The target is an IS200/IS605 family transposase from Bacilli.

Target sequence: MYDFNFHLVFVTKYRKVIFTNEALRDDMKAILKQLAYDIHIQIEHLEVMPDHVHMMLSFPPNMTPSDVVKNLKGSAARLWFKQHPETKQLLYGGHLWSPSYFMSTIGNVSKDIVASYIESQMQKALKK

Starting minibinder: DDDDDDDDDDKEEKKELKALASNLANLASALTSVGIISSSEFIQFFLLADDVANADKKEAKKYKKKFAKLFEKKFKKLKEEIKQ

A model of the two together, with the target as the first chain:
Amino acid sequence: MYDFNFHLVFVTKYRKVIFTNEALRDDMKAILKQLAYDIHIQIEHLEVMPDHVHMMLSFPPNMTPSDVVKNLKGSAARLWFKQHPETKQLLYGGHLWSPSYFMSTIGNVSKDIVASYIESQMQKALKK
Amino acid sequence: DDDDDDDDDDKEEKKELKALASNLANLASALTSVGIISSSEFIQFFLLADDVANADKKEAKKYKKKFAKLFEKKFKKLKEEIKQ
């Protein structure tokens, strides 16, 4: 059995400093750990910083990475605001997370393959 | 907040900027995956991409240009390492 391994980063909306102390960071860690357990995802590494979450995940290939991320972010926000409603006033639309996130597979990746990928994507992203 | 009530013009612009931000984050991810930039450096690039996603078109161009300037410097490092 072979799971995919991912590096995942997501940030708070507007980069607001939400997780201001260890107790708040521990609460978010506990939320994320419970969510991962409930959907059968392994957390290999988890770090909650004041304005972002950094984690390494593994899950089986029958799970869609984008759906996993959307589930984690959405469910974590809902549970967070239930536990910490006072933090909602720091966020103008009631959204805990920025819609953007970074997710990439973890493994040996050829520098040549990465350079080729970047060349093709730079034309699309940075042209014009 | 309920985004479904708002409008088609905002959704169209937001979709374009969100797609650009995603591509920028993927570019930074690619450099991180081969060790050219650290996780700390990646966060800086990711936050610029996030700024693109949350800006109007005019400000997004400014953030995109800043991203490009910093990114091309790091990508040059990758190409030099491949040449070795």

Every structure and every change in binding described here is computed, not measured.

The first mutant is S29G + S39Q + L47F, and it is predicted to bind tighter than the starting design. On the binder's second helix, Phe47 keeps the old leucine's contact with target Arg15 and also reaches Val11, while Gln39 is long enough to hydrogen-bond to target His54. Gly29, on the first helix, gives up a hydrogen bond to target Ser104. The extra reach at 39 and 47 may outweigh that loss, and all three mutations carry forward.

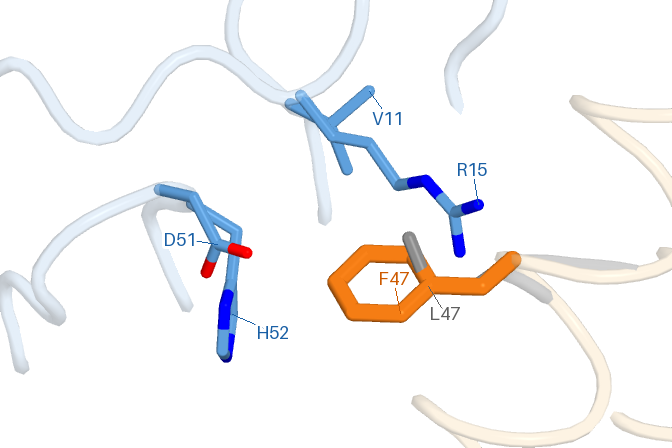
L47F beside target Val11, Arg15, Asp51 and His52, with the old side chain in gray, the new one in orange and the target in blue. The close-ups each come from a single predicted structure, whose polar contacts are dashed; the text counts only contacts that most of the models share.

Next comes F46R, a large predicted regression from the best design so far. The binder's Phe46 lies against target Val9, Val11, Ser100, Tyr101 and Phe102, and with arginine there the complex cannot be modelled reliably. A charged, flexible side chain is probably a poor substitute for a ring on this largely nonpolar patch.

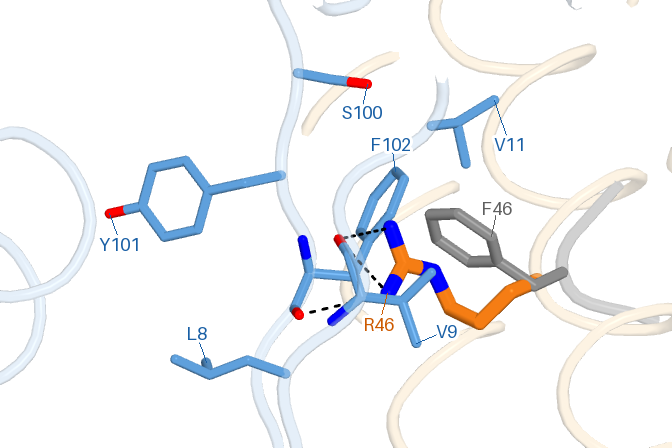
F46R with target Val9, Val11, Ser100, Tyr101 and Phe102.

With L27F + I43V + K64R + F71Y in place, the binder is expected to bind far worse. Its Leu27 and Phe71 both rest on target Ile118, Ile43 meets His52, and Lys64 hydrogen-bonds to the backbone near the target's C-terminus. Extra bulk and a hydroxyl could crowd the area around Ile118, but there is no trustworthy structure to check, so the mutant is dropped without a clear culprit.

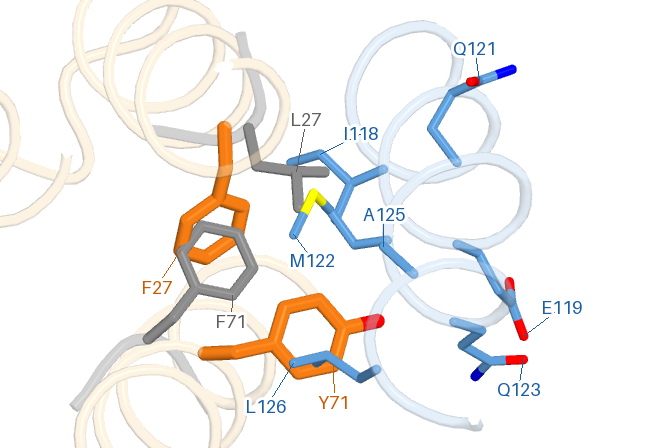
F71Y and L27F near target Ile118, Met122 and Leu126.

For L24K + V34R + F46Y + D50E, predicted binding is much weaker than for the best design so far, and the binder's placement is uncertain. Positive charges replace Leu24, which covers target Leu126, and Val34, which sits against Lys111 and Val114. That looks costly, although lengthening Asp50 could also upset its hydrogen bonds to target Ser98 and Ser100. The effect of Tyr46 cannot be separated from the rest.

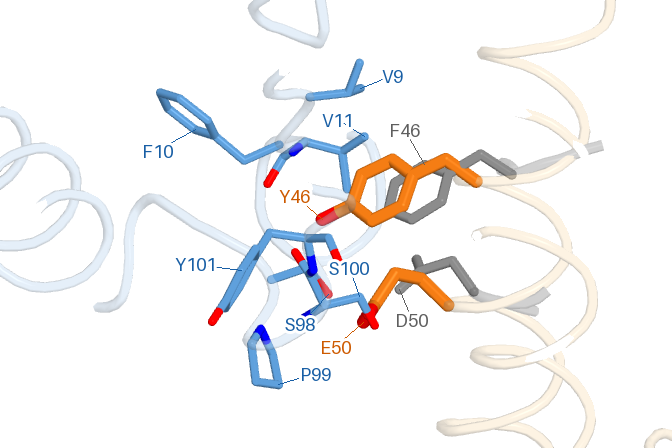
F46Y and D50E, laid onto the earlier design's pose, with target Val9, Val11, Ser98 and Ser100.

If the binder is given A30L + V34L + F47M + F75Y, it is predicted to bind far less strongly. Again no dependable complex emerges. The binder's Ala30, Val34 and Phe75 all face the target helix that carries Val114 and Ile118, so enlarging them together may leave too little room. Met47 also removes the ring that lay on target Val11 and Arg15.

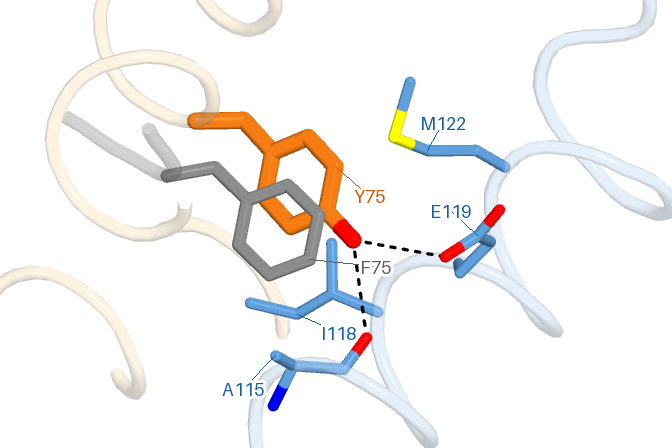
F75Y with target Ala115, Ile118, Glu119 and Met122.

L24V + F42Y + F46A + K64R, set against the best design so far, comes out far weaker in the prediction, with no settled binding arrangement. Alanine strips away the broad contact of the binder's Phe46, and Tyr42 adds a polar group where phenylalanine met target Val9 and Phe102. Positions 24 and 64, both next to target Leu126, change too. The missing ring is a natural suspect, but this mutant does not isolate it.

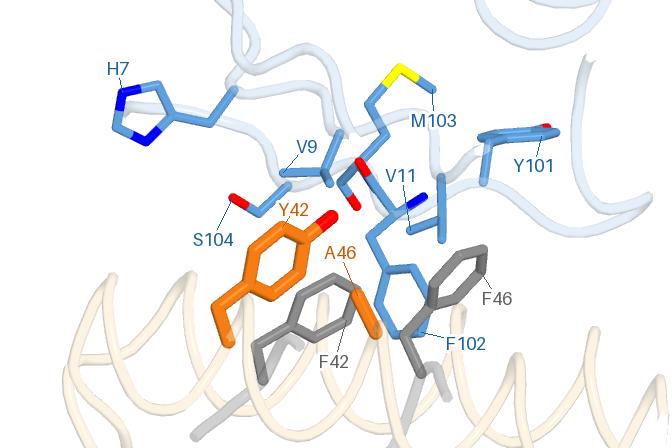
F42Y and F46A with target Val9, Val11, Tyr101 and Phe102.

I43M + F46Y + E59T + E72Y is a predicted improvement. The binder's Tyr46 keeps a ring against target Val9, Val11 and Tyr101 while adding hydrogen bonds to Ser100 and the backbone of Ser100 and Tyr101. Met43 extends from target His52 to Val9, and Tyr72, on the third helix, spans Met122 and Leu126 where glutamate met only Met122. Position 59 stays out of steady contact. All four carry forward and share the credit, and tyrosine at 46 is evidently tolerated despite its part in an earlier setback.

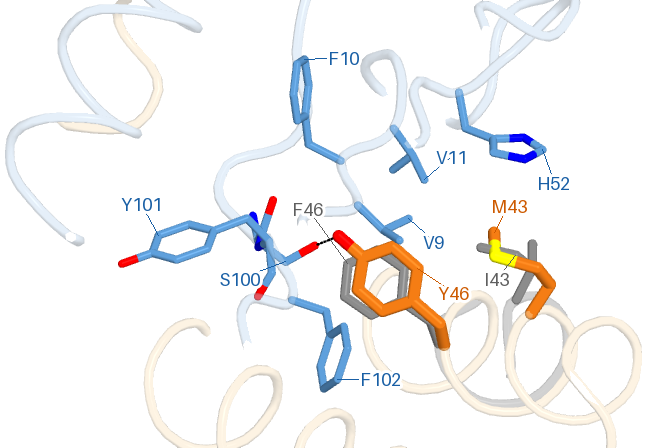
F46Y and I43M with target Val9, Val11, His52, Ser100 and Tyr101.

With D1S + A25I + D50G, the binder is expected to bind much worse, and its position on the target becomes unclear. Its Asp1 has no lasting contact, and Ala25 sits against target Phe102. Asp50 touches target Val11 and hydrogen-bonds to Ser98 and Ser100. Glycine cannot supply those side-chain bonds, and it also tends to loosen a helix.

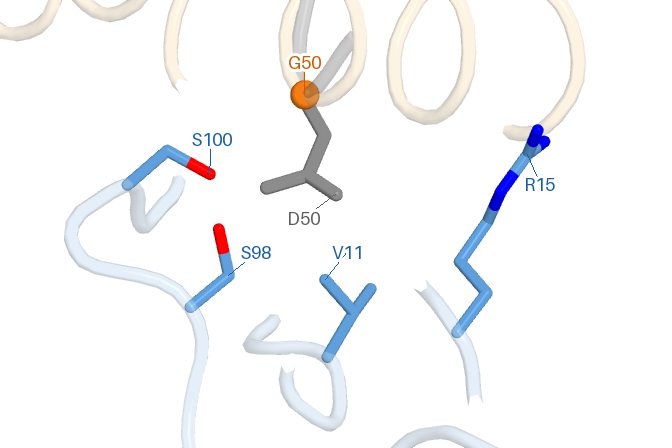
D50G, laid onto the earlier design's pose, with target Val11, Arg15, Ser98 and Ser100.

Taking A25I alone, the mutant is predicted to bind more strongly than the best design so far, and it is kept. Isoleucine offers target Phe102 more nonpolar surface than alanine did, and the binder's Tyr46 now leans on Ser100 and Phe102 as well. This apparently outweighs a lost salt bridge between binder Asp51 and target Arg15. It also points to D50G as the likeliest cause of the previous result.

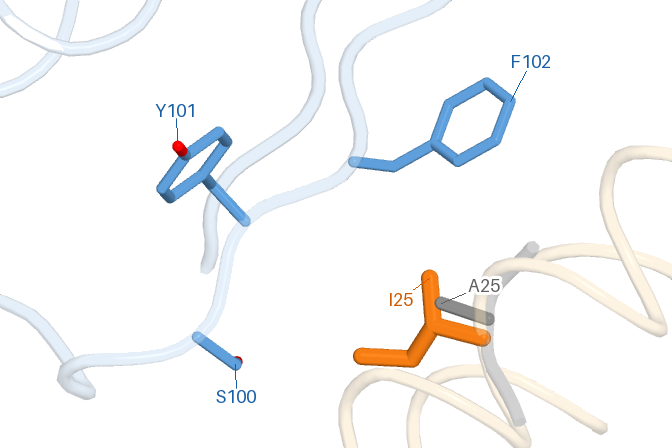
A25I with target Ser100, Tyr101 and Phe102.

If A30V + S33I is added, the binder is expected to bind less strongly. Val30 retains alanine's contacts with target Tyr117 and Ile118 and adds Val114, while Ile33 only grazes Phe102, Ser104 and Val109. Elsewhere, binder Tyr46 loses touch with target Phe102. Two branched side chains on the first helix may nudge the fit out of place, and neither is kept.

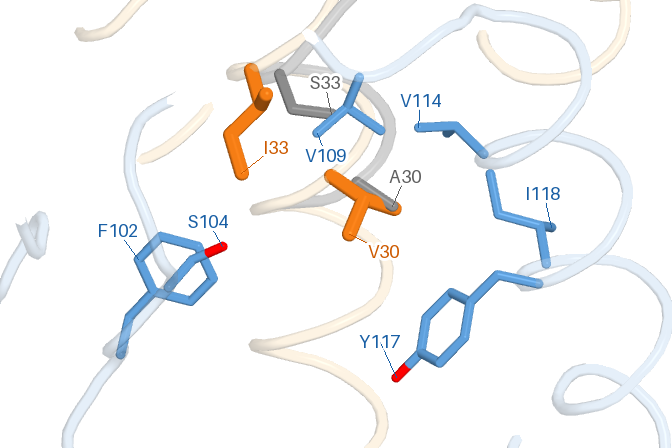
A30V and S33I with target Phe102, Val109, Val114, Tyr117 and Ile118.

So, L31K + F47V versus the best design so far: predicted binding is far weaker. The binder's Leu31 sat snugly on target Ile118, which lysine merely brushes. Val47 still meets target Arg15 but falls short of Val11. Binder Asp50 and Asp51 form new salt bridges to Arg15, yet these do not seem to make up for the lost nonpolar contact.

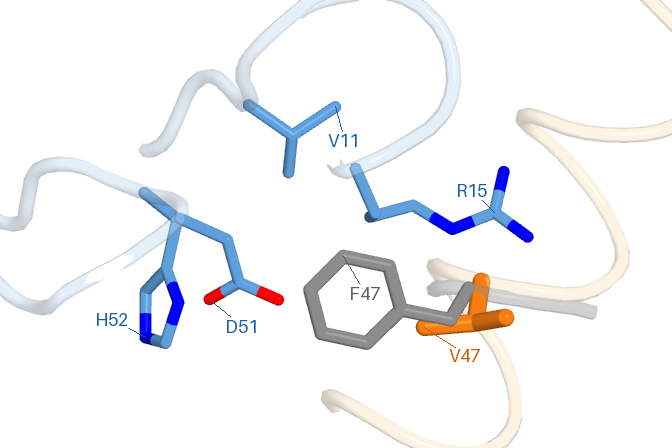
F47V with target Val11, Arg15, Asp51 and His52.

K18R + N54L is modelled as an improvement and becomes the best design so far. Arg18 rests on target Pro99, as lysine did. Leu54 gives up asparagine's hydrogen bond to target Lys13 but stays against Tyr14, and binder Phe47 picks up contact with target Asp51. Leucine may be the better partner for the tyrosine ring, though the contacts change too little to settle which mutation helps.

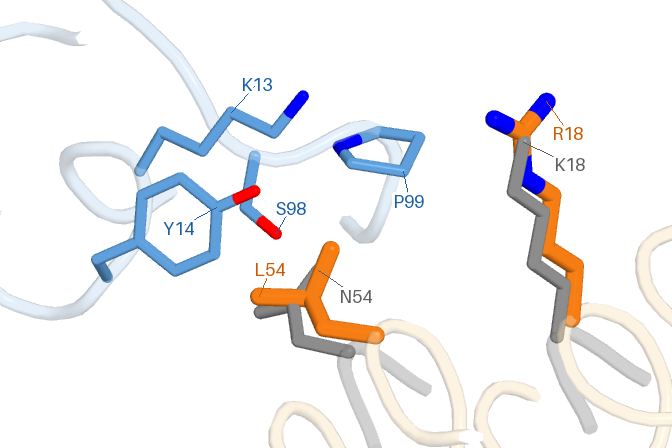
N54L and K18R with target Lys13, Tyr14, Ser98 and Pro99.

With V34W in place, the binder is predicted to bind worse. Tryptophan keeps valine's contacts with target Val109, Lys111 and Val114, adds Ser110, and hydrogen-bonds to the backbone of Val109. However, binder Ala30, one turn away, loses contact with target Tyr117. The big ring may prop the helix away from the target, so valine stays.

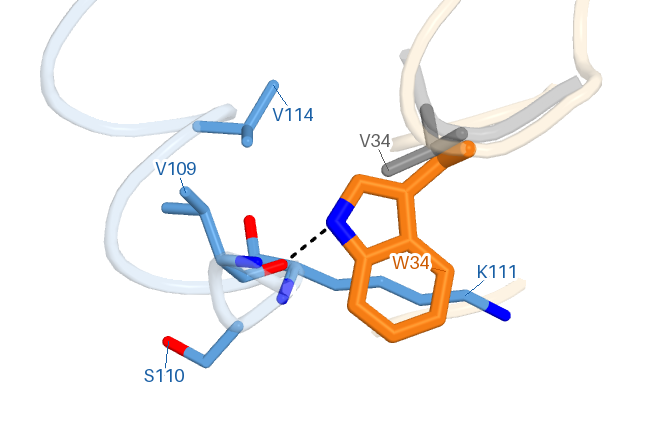
V34W with target Val109, Ser110, Lys111 and Val114.

The mutant I25S + M43V + K64R + E81R has much weaker computed binding than the best design so far. Ser25 and Val43 are left just skimming target Phe102 and His52, and Val43 no longer reaches Val9. Arg64 sits more loosely by target Leu126 than lysine did. Arg81 turns a salt bridge with target Lys111 into a meeting of like charges. Any of these losses could contribute.

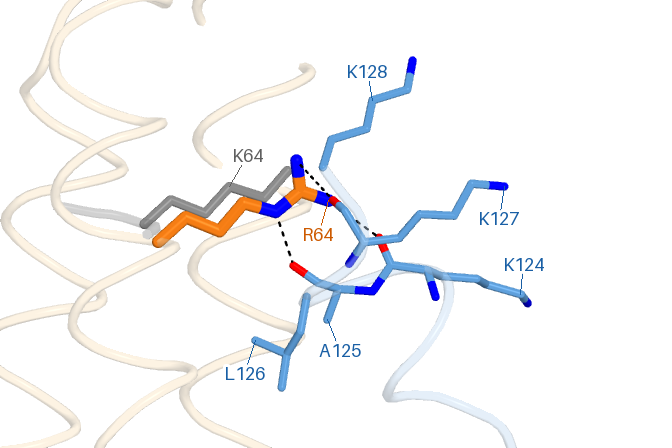
K64R with target Ala125, Leu126 and Lys127.

If the binder takes R18Y + A30L + F75S + E81K, it is expected to bind far less strongly. Tyr18 still meets target Pro99, but Leu30 trades Ile118 for Val114, and Lys81 loses the salt bridge to Lys111. The most visible loss is at binder position 75, where serine is too small to fill the space among target Ala115, Ile118, Glu119 and Met122.

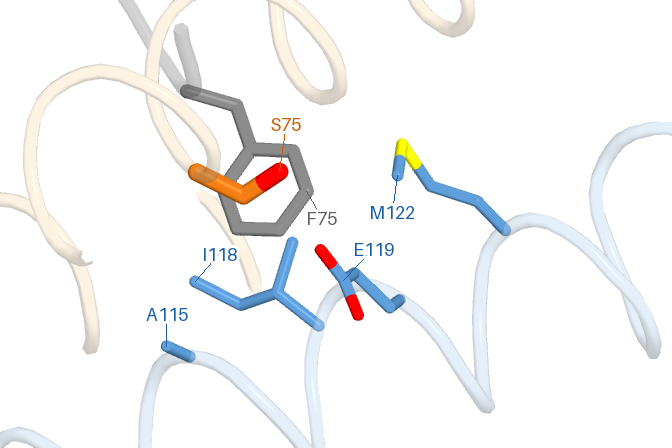
F75S with target Ala115, Ile118, Glu119 and Met122.

For R18K + I25V + Q39L + L54N, the prediction is again much weaker binding. Lys18 and Asn54, both reversions, make no lasting contact here, leaving target Pro99 and Tyr14 without those partners. Binder Tyr46 also loses its hydrogen bond to the backbone of target Tyr101. Val25 still touches target Phe102 and Leu39 settles against His7 and His54, which is apparently not enough to compensate.

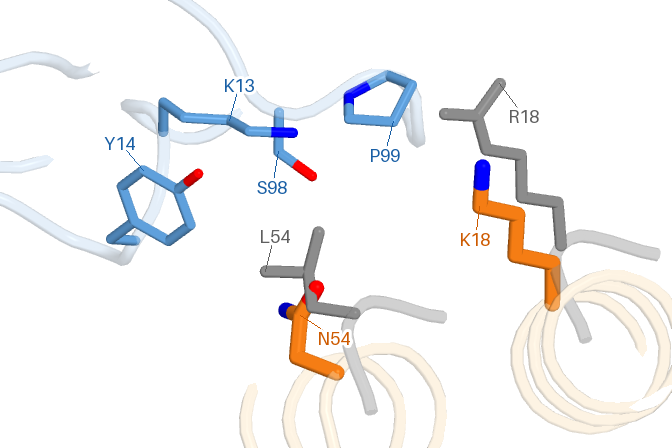
L54N and R18K with target Lys13, Tyr14, Ser98 and Pro99.

Y46F + F47L + L54N restores three starting residues on the second helix and is a large predicted regression. Phe46 covers the same target residues as tyrosine but loses its hydrogen bonds, and Leu47 holds only target Arg15, letting go of Val11 and Asp51. Asn54 hydrogen-bonds to target Lys13 and Ser98 without rescuing the mutant. The result supports the replaced trio as a group.

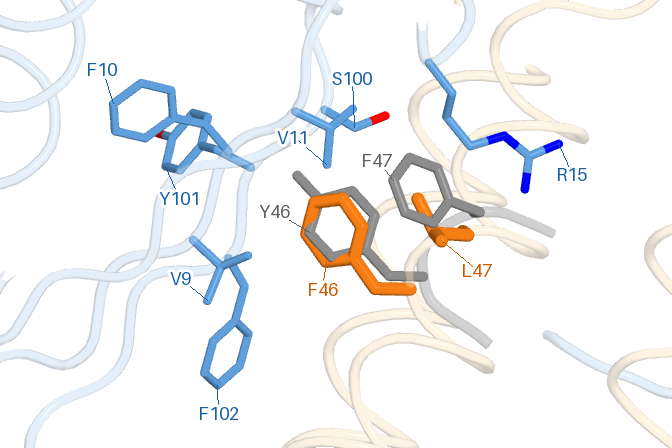
Y46F and F47L with target Val9, Val11, Arg15, Ser100 and Tyr101.

With F75L, the binder is expected to bind worse than the best design so far. Leucine still meets target Ala115, Ile118 and Glu119 but misses Met122, and binder Ala30 and Phe71 both slip off Ile118. Being nonpolar seems insufficient here: the size and shape of phenylalanine probably help seat the neighbouring side chains too.

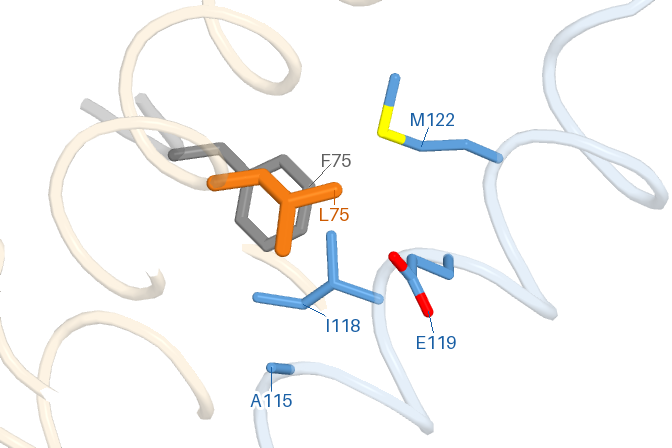
F75L with target Ala115, Ile118, Glu119 and Met122.

The best design overall carries K18R + A25I + S29G + S39Q + I43M + F46Y + L47F + N54L + E59T + E72Y. It is predicted to bind far better than the starting design, and its interface is modelled with confidence.

Final sequence: DDDDDDDDDDKEEKKELRALASNLINLAGALTSVGIISQSEFMQFYFLADDVALADKKTAKKYKKKFAKLFYKKFKKLKEEIKQ

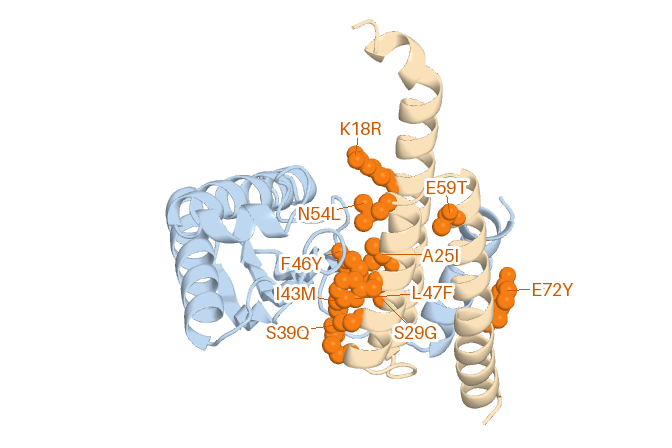
The whole final complex, with the target in pale blue, the binder in pale orange and the side chains that differ from the start as orange spheres.

The predictions favor a binder that covers two largely nonpolar areas of this target. One is the strand surface around target Val9, Val11 and Phe102, with its neighbouring loops. Here the favored binder has aromatic rings at 42, 46 and 47, isoleucine at 25 and methionine at 43. Tyr46 and Asp50 supply hydrogen bonds around target Ser98 to Tyr101, while Arg18 and Leu54 cover Pro99 and Tyr14 at the edge.

The other is the target helix from Lys111 to Leu126. It appears to suit leucines at binder positions 24, 27 and 31, compact side chains at 30 and 34, rings at 71, 72 and 75, and a glutamate at 81 facing Lys111.

The clearest lessons come from single mutations, whose predictions favor isoleucine over alanine at 25 and argue against arginine at 46, tryptophan at 34 and leucine at 75. The combined mutants suggest, less firmly, avoiding charges in place of the interface leucines, extra bulk at 30, and the loss of Asp50 or Glu81. An added hydrogen bond or salt bridge does not guarantee better predicted binding when the nonpolar fit suffers.